Variants of a nanobody against a urea ABC transporter ATP-binding protein

The target is a urea ABC transporter ATP-binding protein from Bacillota.

Target sequence: MMQVNDISVSYGAGPIVSHVSFEVVPEDKLIILGRNGVGKTTLLKGIMGILAIKGSLNFNNENITGYSTSQRSRCGLAYVPQGREIFPDLTVEENLQMGALSHPVHFKDKLAEVLEYFPILTEHMKRKGGVLSGGQQQQLAIARAFMGDPSILMLDEPTEGIQPNIVSHISSILTRYHQEKHVPLIVVEQNLKFARRLGNKFLIIQKGTIVAAGPIENLTNEVSIRYLSV

Starting nanobody, numbered sequentially along the chain: QVQLQESGGGLVQPGGSLRLSCAASGFEFFYNFMYWVRQAPEKGLEWVSTIWDDGSNTYYKDSVKGRFTVSRDNAKNTLYLQMNSLKPEDAAQYYCATILFAFVFQFYRGQGTQVTVSS

Predicted complex (target, then binder):
């Protein structure tokens, strides 16, 4: 369980995210929605300790507000950043190894387990990450996060620039992983179809604050037009 | 700018010892895990050792366990690898490394230091 209590995050000049509060329980697949530039990525970076925060952050009954990114990773927080976030000069196998470096014991068993979620990667183990397609690179980035055996998984726009059939496949993988490993998800997205397919709970951020929240069933076309229309 | 500079490599006989050092700058060394990785000619990058940010846990590849000891001095921003009982299969370019959140996840390593074990 994660408790985000009155968190504000800034880039120097002023807060980009202001007074954000929410809770994540093990059953949650939380989708955080909003237009680009409203603070979604900033919020995730604050939660991961990449950016300093005001407010408090609790995870599994432990106050982690003062923890570094590495200390939060020790608690089981994992983050898949926006874009094609693989190590392009390392092979697929080397990329996956990097995901396990903080706890490298049982690498072979963990690798076998993760490749069951991502069988396409098995055929590419010796290829450099940079020569993979965008969809394969995104799967590699997610697989690398699974190698860390997370207790909560945060993904920043995992569908950006990805073909629809691969988006559907990623949704299925994340749903299965959540169900089988009991790992809550926090996903920042703009893709409403993906959000409704994957998520069971949503938040909408506008101008750095939460303006709507609820179970995914309440994310109607009217709500999305009201808060997300371009 | 992240900088990692390895030193202490050289030529040793089998059974010999070397101590590698890595000077780190341009990031919060104290708050980050550090790694030793190595690369032999025409082989991929191979993990050797992990040390947590506060030094509370260390991990080793099975083939070096009991022979290598990783340590860090957070006051000097320096990572060390004590290598004892060196074998010909340990010959490689050794890199200290870290993974940071800069713009995205970034794997950083230095230029490396060569370890050669001649029989």
């Amino acid at each position: 369980m994660m408790q985000v209590n009155d968190i504000s995050v800034s880039y120097g000049a002023g807060p980009i995210v202001s007074h954000v509060s929410f809770e994540v329980v093990p059953e949650d697949k939380l989708i955080i929605l909003g237009r680009n530039g409203v603070g979604k990525t900033t919020l995730l970076k604050g939660i991961m300790g990449i950016l300093a925060i005001k407010g408090s952050l609790n995870f599994n009954n432990e106050n982690i507000t003062g923890y570094s990114t590495s200390q939060r990773s020790r608690c089981g927080l994992a983050y898949v950043p926006q874009g094609r976030e693989i190590f392009p000069d390392l092979t697929v196998e080397e990329n996956l190894q990097m995901g396990a470096l903080s706890h490298p014991v049982h690498f072979k068993d963990k690798l076998a387990e993760v490749l069951e979620y991502f069988p396409i990667l098995t055929e590419h183990m010796k290829r450099k990450g940079g020569v993979l397609s965008g969809g394969q690179q995104q799967q590699l980035a997610i697989a690398r996060a699974f190698m860390g055996d997370p207790s909560i998984l945060m993904l920043d726009e995992p569908t950006e620039g990805i073909q629809p059939n691969i988006v559907s496949h990623i949704s299925s993988i994340l749903t299965r992983y959540h169900q089988e490993k009991h790992v809550p998800l926090i996903v920042v997205e703009q893709n409403l179809k993906f959000a409704r397919r994957l998520g069971n709970k949503f938040l909408i951020i506008q101008k750095g604050t939460i303006v709507a929240a609820g179970p995914i069933e309440n994310l109607t076309n009217e709500v999305s037009i009201r808060y997300l229309s371009v | 700018q992240v900088q990692l500079q390895e030193s202490g490599g050289g030529l040793v006989q089998p059974g010999g010892s070397l101590r590698l050092s890595c000077a780190a700058s341009g990031f919060e060394f104290f708050y980050n895990f550090m790694y030793w990785v190595r690369q032999a000619p025409e082989k991929g990058l191979e993990w050797v050792s992990t040390i947590w940010d506060d030094g509370s846990n260390t991990y080793y590849k099975d083939s070096v366990k009991g022979r290598f000891t990783v340590s860090r001095d957070n006051a000097k921003n320096t990572l060390y690898l004590q290598m004892n009982s060196l074998k010909p299969e340990d010959a490689a370019q050794y890199y200290c490394a870290t993974i940071l959140f800069a713009f995205v996840f970034q794997f950083y390593r230095g230029q490396g230091t060569q370890v050669t074990v001649s029989s």

All structures and shifts in binding described here are computed predictions, and none has been checked by experiment.

1. The binder's Phe105, in CDR3, rests against the target's Tyr79, Pro81 and Phe87. What does Phe105→Ile do to binding? It improves predicted binding, and the edit is kept. Ile105 gives up Tyr79, holds the other two contacts and adds a backbone hydrogen bond to target Glu85, while binder Tyr59 gains contact with target His103. The smaller hydrophobic side chain may let the loop settle closer.

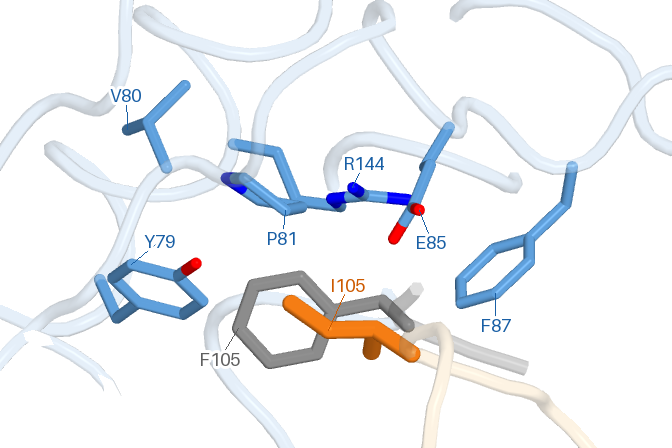
Phe105→Ile near target Tyr79, Pro81, Glu85 and Phe87, with the old side chain gray, the new one orange and target residues blue. The close-ups each come from a single predicted structure, whose polar contacts are dashed; the text follows the consensus of the predictions, so the two can differ.

2. The binder's Phe101, also in CDR3, lies against target Ile50 and Thr69. How does Phe101→Tyr change affinity? Predicted affinity stays about the same, so Phe101 remains. Tyrosine touches the same two residues, which suggests that its hydroxyl adds little.

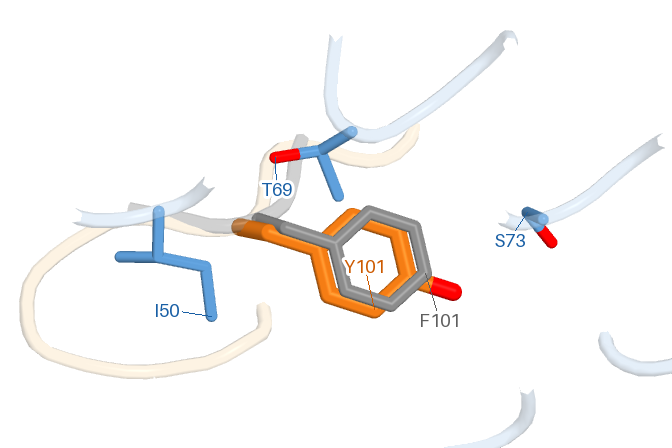
Phe101→Tyr beside target Ile50, Thr69 and Ser73.

3. In the binder's CDR3, Ile99 touches target Met98, and Phe107 touches target Phe87, Leu90 and Met98. Does Ile99→Ser/Phe107→Trp give the target a stronger partner than the best design so far? No, it is predicted to give a far weaker one. The variant cannot be placed reliably on the target. Serine may leave this hydrophobic patch uncovered, or tryptophan may crowd it.

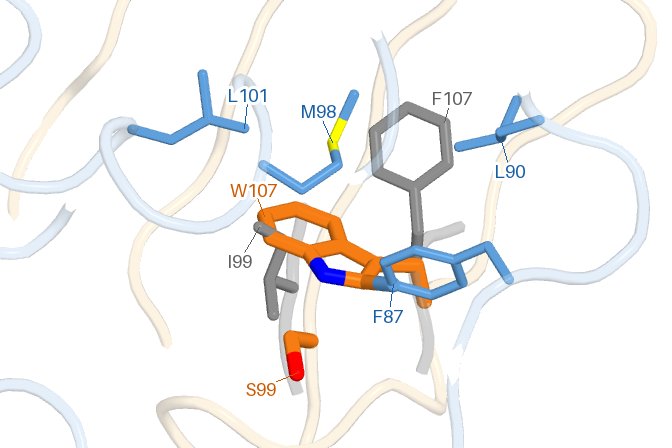
Ile99→Ser/Phe107→Trp with target Phe87, Leu90 and Met98.

4. The binder's Asp54, in CDR2, forms a salt bridge with target Arg74, and its Ala102, in CDR3, grazes target Ile50. Is the Asp54→Phe/Ala102→Val variant worse at binding than the best design so far? Yes, it is computed to be far worse. Phe54 only brushes target Gln71, and Val102 still hardly reaches Ile50. Binder Tyr31 and Leu45 lose backbone hydrogen bonds to target Ser70 and Gln97, respectively. Losing the charge pair is a plausible cause, though valine may contribute.

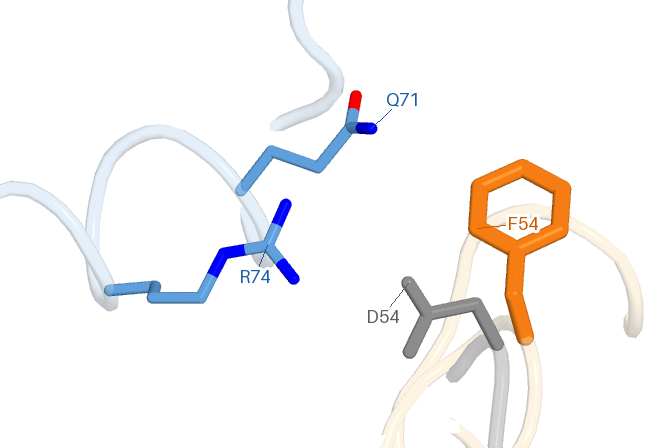
Asp54→Phe near target Gln71 and Arg74.

5. The binder's Asp53, in CDR2, also pairs with target Arg74, while its Phe101 covers target Ile50 and Thr69. Does Asp53→Leu/Phe101→Ser sacrifice binding strength? Yes, predicted strength falls sharply. No dependable model of the complex emerges, but removing both a negative charge and a hydrophobic ring probably weakens two separate anchors.

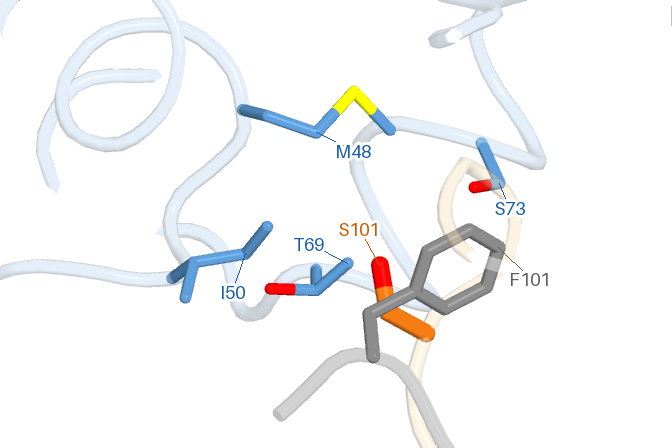
Phe101→Ser, with the variant laid onto the earlier design's pose, near target Met48, Ile50 and Thr69.

6. In CDR2, binder Thr50 hydrogen-bonds to the backbone of target Leu101 and touches Ser102. Binder Tyr59 hydrogen-bonds to target His103 and lies along His103, Pro104 and Val105. If Thr50→Val/Tyr59→Arg were built, would it beat the best design so far? Probably not, as it is predicted to fall far short. Its placement is too uncertain to assign contacts. Valine lacks threonine's hydroxyl, and arginine may suit the largely nonpolar loop poorly, so either could be responsible.

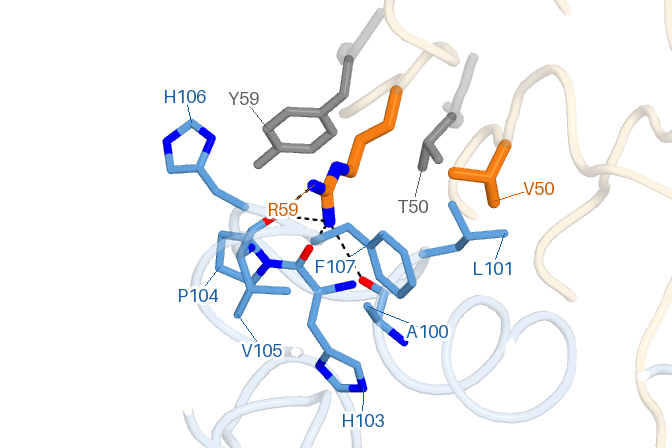
Thr50→Val/Tyr59→Arg with target Leu101, His103, Pro104 and Val105.

7. Binder Phe101 contacts target Ile50 and Thr69, whereas Phe103, in the same loop, only skims target Tyr11, Lys45 and Glu85. What does Phe101→Ile/Phe103→Glu do to binding? It improves modelled binding, and both edits carry forward. Ile101 keeps the old contacts, and Glu103 gains a hydrogen bond to Tyr11 and a salt bridge with Lys45, although binder Ile105 loses its backbone bond to Glu85. The new polar pairings are the likeliest explanation, but neither edit is tested alone.

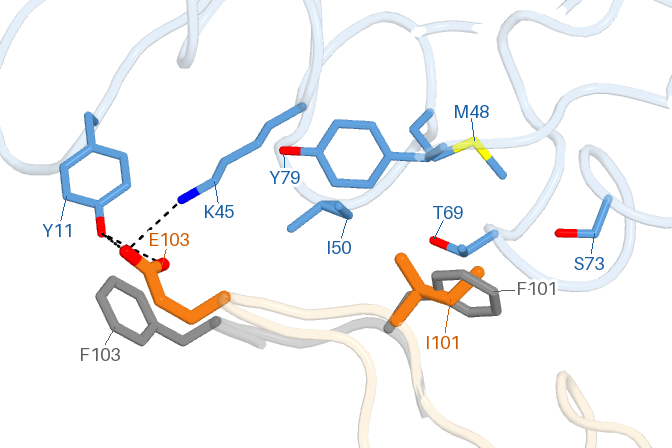
Phe101→Ile/Phe103→Glu with target Tyr11, Lys45, Ile50 and Thr69.

8. Binder Phe33, in CDR1, sits against target Ser70 and Ser102, and binder Asp54 now scarcely meets target Arg74. How does Phe33→Met/Asp54→Ile change affinity? It is expected to lower it greatly. Met33 touches Arg74 and Ser102, while Ile54 finds no lasting partner. Hydrogen bonds from binder Asn32 to target Ser70 and from binder Tyr59 to target His103 disappear. Less negative charge near Arg74 may matter, as may a poorer fit of methionine.

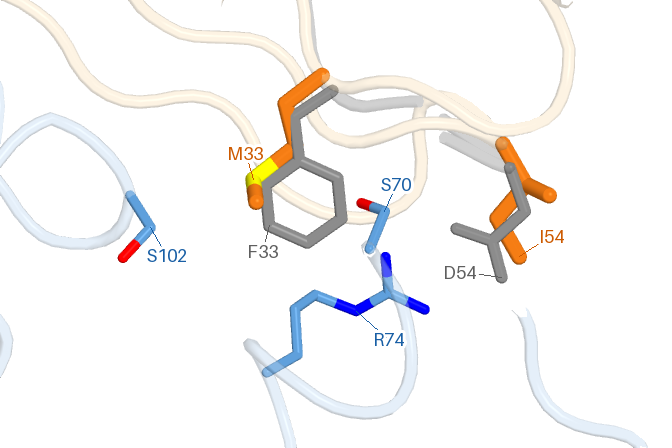
Phe33→Met/Asp54→Ile near target Ser70, Arg74 and Ser102.

9. In the binder's CDR1, Tyr31 leans on target Ser68, and Phe33 on target Ser70 and Ser102. Does Tyr31→Lys/Phe33→Asp give the target a stronger partner? Yes, the prediction is a stronger one, and both edits are kept. Lys31 still touches Ser68. Asp33 hydrogen-bonds to Ser70 and Ser102 and forms a salt bridge with target Arg74. Binder Tyr35 gains a hydrogen bond to Ser102, while binder Asn32 loses its bond to Ser70. A carboxylate seems to suit this polar site better than a ring, though lysine may share the credit.

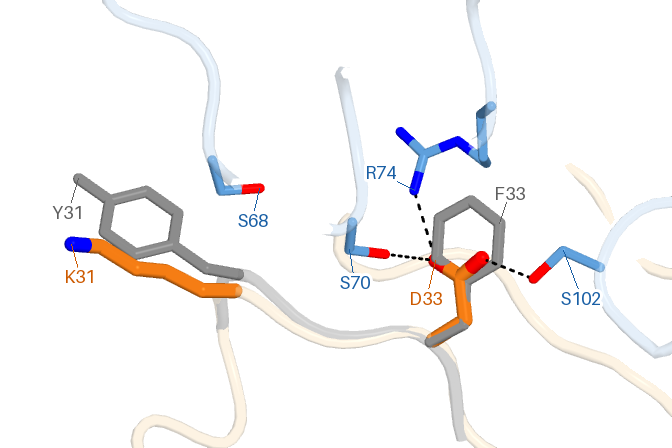
Tyr31→Lys/Phe33→Asp with target Ser68, Ser70, Arg74 and Ser102.

10. Binder Tyr35, in CDR1, rests on target Leu101 and hydrogen-bonds to target Ser102. Is the Tyr35→Arg variant worse at binding than the best design so far? Yes, it is predicted to be much worse. Arg35 still reaches Leu101, but neither it nor binder Asp33 bonds to Ser102. The flexible, positive side chain probably disrupts a network that tyrosine supports.

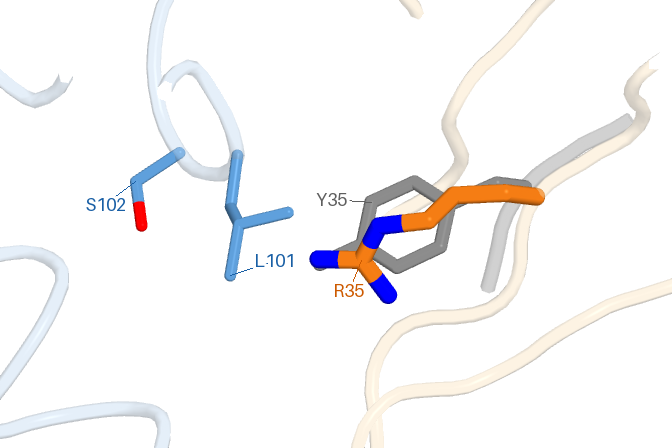
Tyr35→Arg beside target Leu101 and Ser102.

11. Binder Ile101 touches target Ile50 and Thr69. Binder Ile105 touches target Pro81 and Phe87 and again has its backbone bond to Glu85. Does Ile101→Met/Ile105→Trp sacrifice binding strength? Yes, computed strength drops. Met101 adds target Met48, Trp105 trades Phe87 for target Arg144, and binder Asp33 loses its hydrogen bond to target Ser70. Excess bulk at 105 would fit the earlier preference for isoleucine over phenylalanine, but methionine's share is unknown.

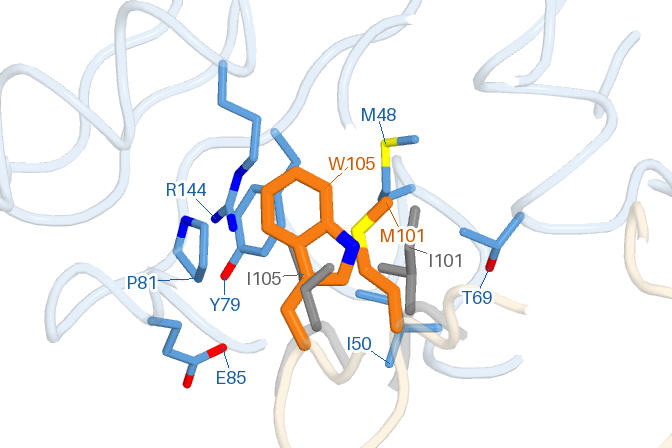
Ile101→Met/Ile105→Trp with target Met48, Ile50, Thr69, Pro81, Glu85 and Arg144.

12. Binder Tyr59 now lies on target Pro104 and Val105. If Tyr59→Leu were built, would it outdo the best design so far? Probably not, since predicted binding is about even, and tyrosine stays. Leu59 contacts target Ser102, His103 and Pro104, while binder Asp33 loses its bond to target Ser70 and binder Trp47 leaves Pro104. Hydrophobic cover here apparently does not require a ring.

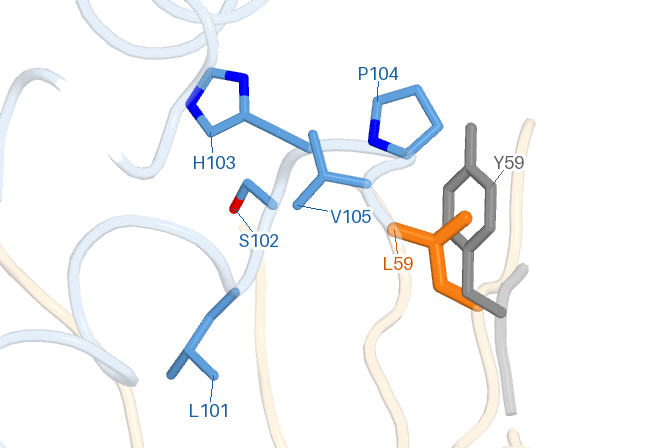
Tyr59→Leu along target Ser102, His103, Pro104 and Val105.

13. Binder Asp33 engages target Ser70, Arg74 and Ser102, and binder Phe107 sits against target Phe87, Leu90 and Met98. What does Asp33→Thr/Phe107→Tyr do to binding? It severely impairs predicted binding. Thr33 only grazes Ser70 and Arg74, Tyr107 keeps the ring's contacts, and binder Trp47 loses a backbone hydrogen bond to target Gln97. The missing carboxylate is the likelier cause, although a hydroxyl in the hydrophobic patch could also be costly.

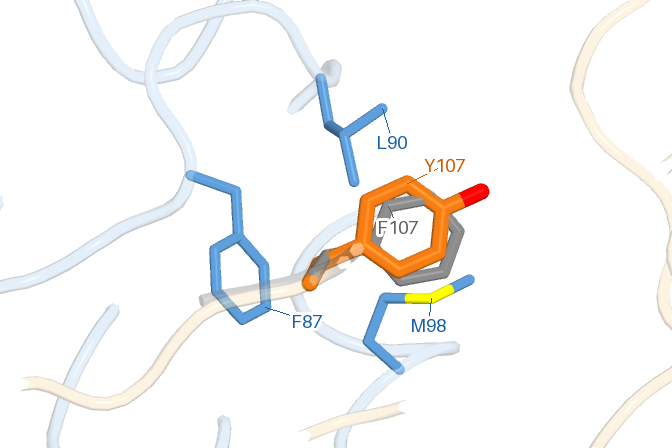
Phe107→Tyr against target Phe87, Leu90 and Met98.

14. Together, binder Ile105 and Phe107 cover target Pro81, Phe87, Leu90 and Met98. How does Ile105→Arg/Phe107→Gln change affinity? Modelled affinity falls steeply. Arg105 forms a salt bridge with target Glu85, but Gln107 holds no stable contact. The binder shifts, gaining some hydrogen bonds while its Asp33 loses the one to target Ser102. The new polar contacts apparently cannot repay the lost hydrophobic packing.

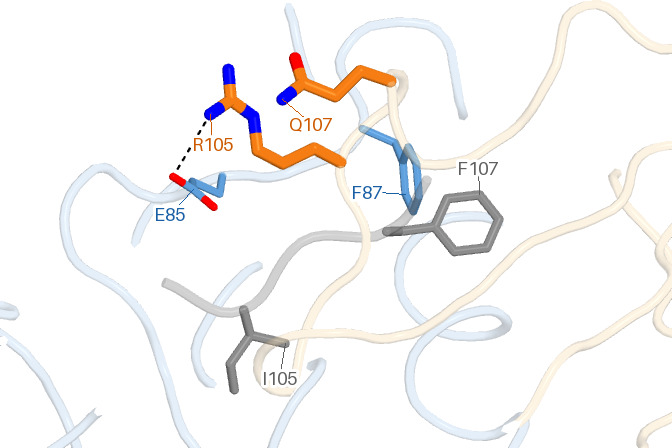
Ile105→Arg/Phe107→Gln near target Glu85 and Phe87, with the old binder laid onto the new pose.

15. Binder Ile101 lies against target Ile50 and Thr69. Does Ile101→Leu give the target a stronger partner? No, the prediction is a roughly equivalent one, so isoleucine stays. Leu101 keeps both contacts and adds target Tyr79 without evident benefit, suggesting that this site accepts several hydrophobic shapes.

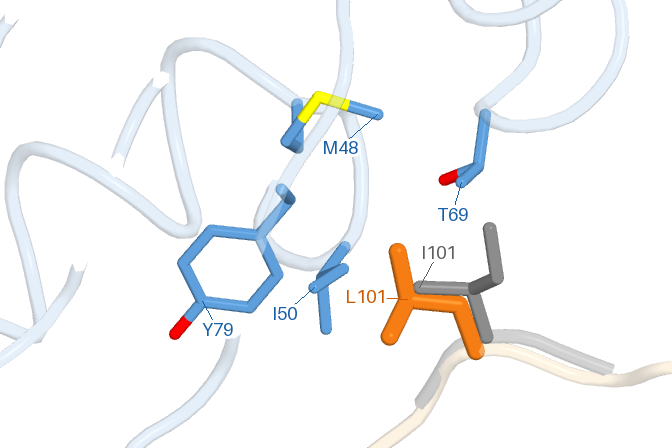
Ile101→Leu with target Met48, Ile50, Thr69 and Tyr79.

The best design overall is variant 9, which carries Tyr31→Lys/Phe33→Asp/Phe101→Ile/Phe103→Glu/Phe105→Ile. It is predicted to bind far better than the start, and its interface is modelled with confidence.

Final sequence: QVQLQESGGGLVQPGGSLRLSCAASGFEFFKNDMYWVRQAPEKGLEWVSTIWDDGSNTYYKDSVKGRFTVSRDNAKNTLYLQMNSLKPEDAAQYYCATILIAEVIQFYRGQGTQVTVSS

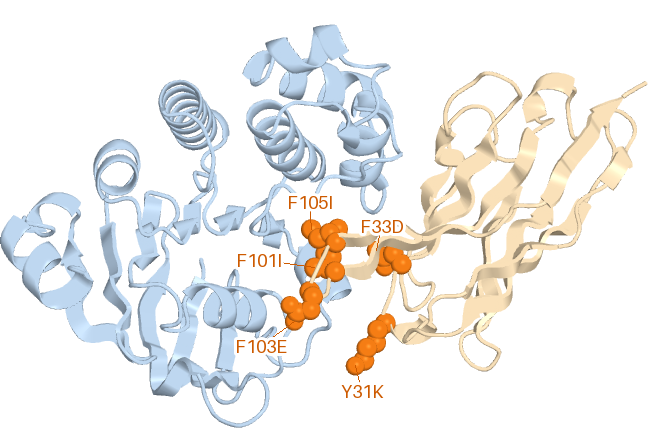
The whole final complex, with the target pale blue, the binder pale orange and side chains that differ from the start as orange spheres.

The predictions favor acidic binder residues facing the target's positive charges: Asp33 and Asp53 at target Arg74, and Glu103 at target Lys45. Around target Leu101 and Ser102 they favor binder Tyr35, with binder Thr50 and Trp52 bonding to the target's backbone. The framework's Leu45 and Trp47 add backbone hydrogen bonds to the target helix bearing Glu94 and Gln97.

Elsewhere they favor hydrophobic side chains, with binder Ile99, a compact Ile105 and Phe107 covering target Pro81, Phe87, Leu90 and Met98. Binder position 101 accepts isoleucine or leucine, and position 59 tyrosine or leucine.

The clearest thing to avoid in the binder is arginine at 35. Paired edits also argue, less specifically, against removing the acids at 33, 53 or 54, and against polar or oversized side chains at 99, 105 and 107.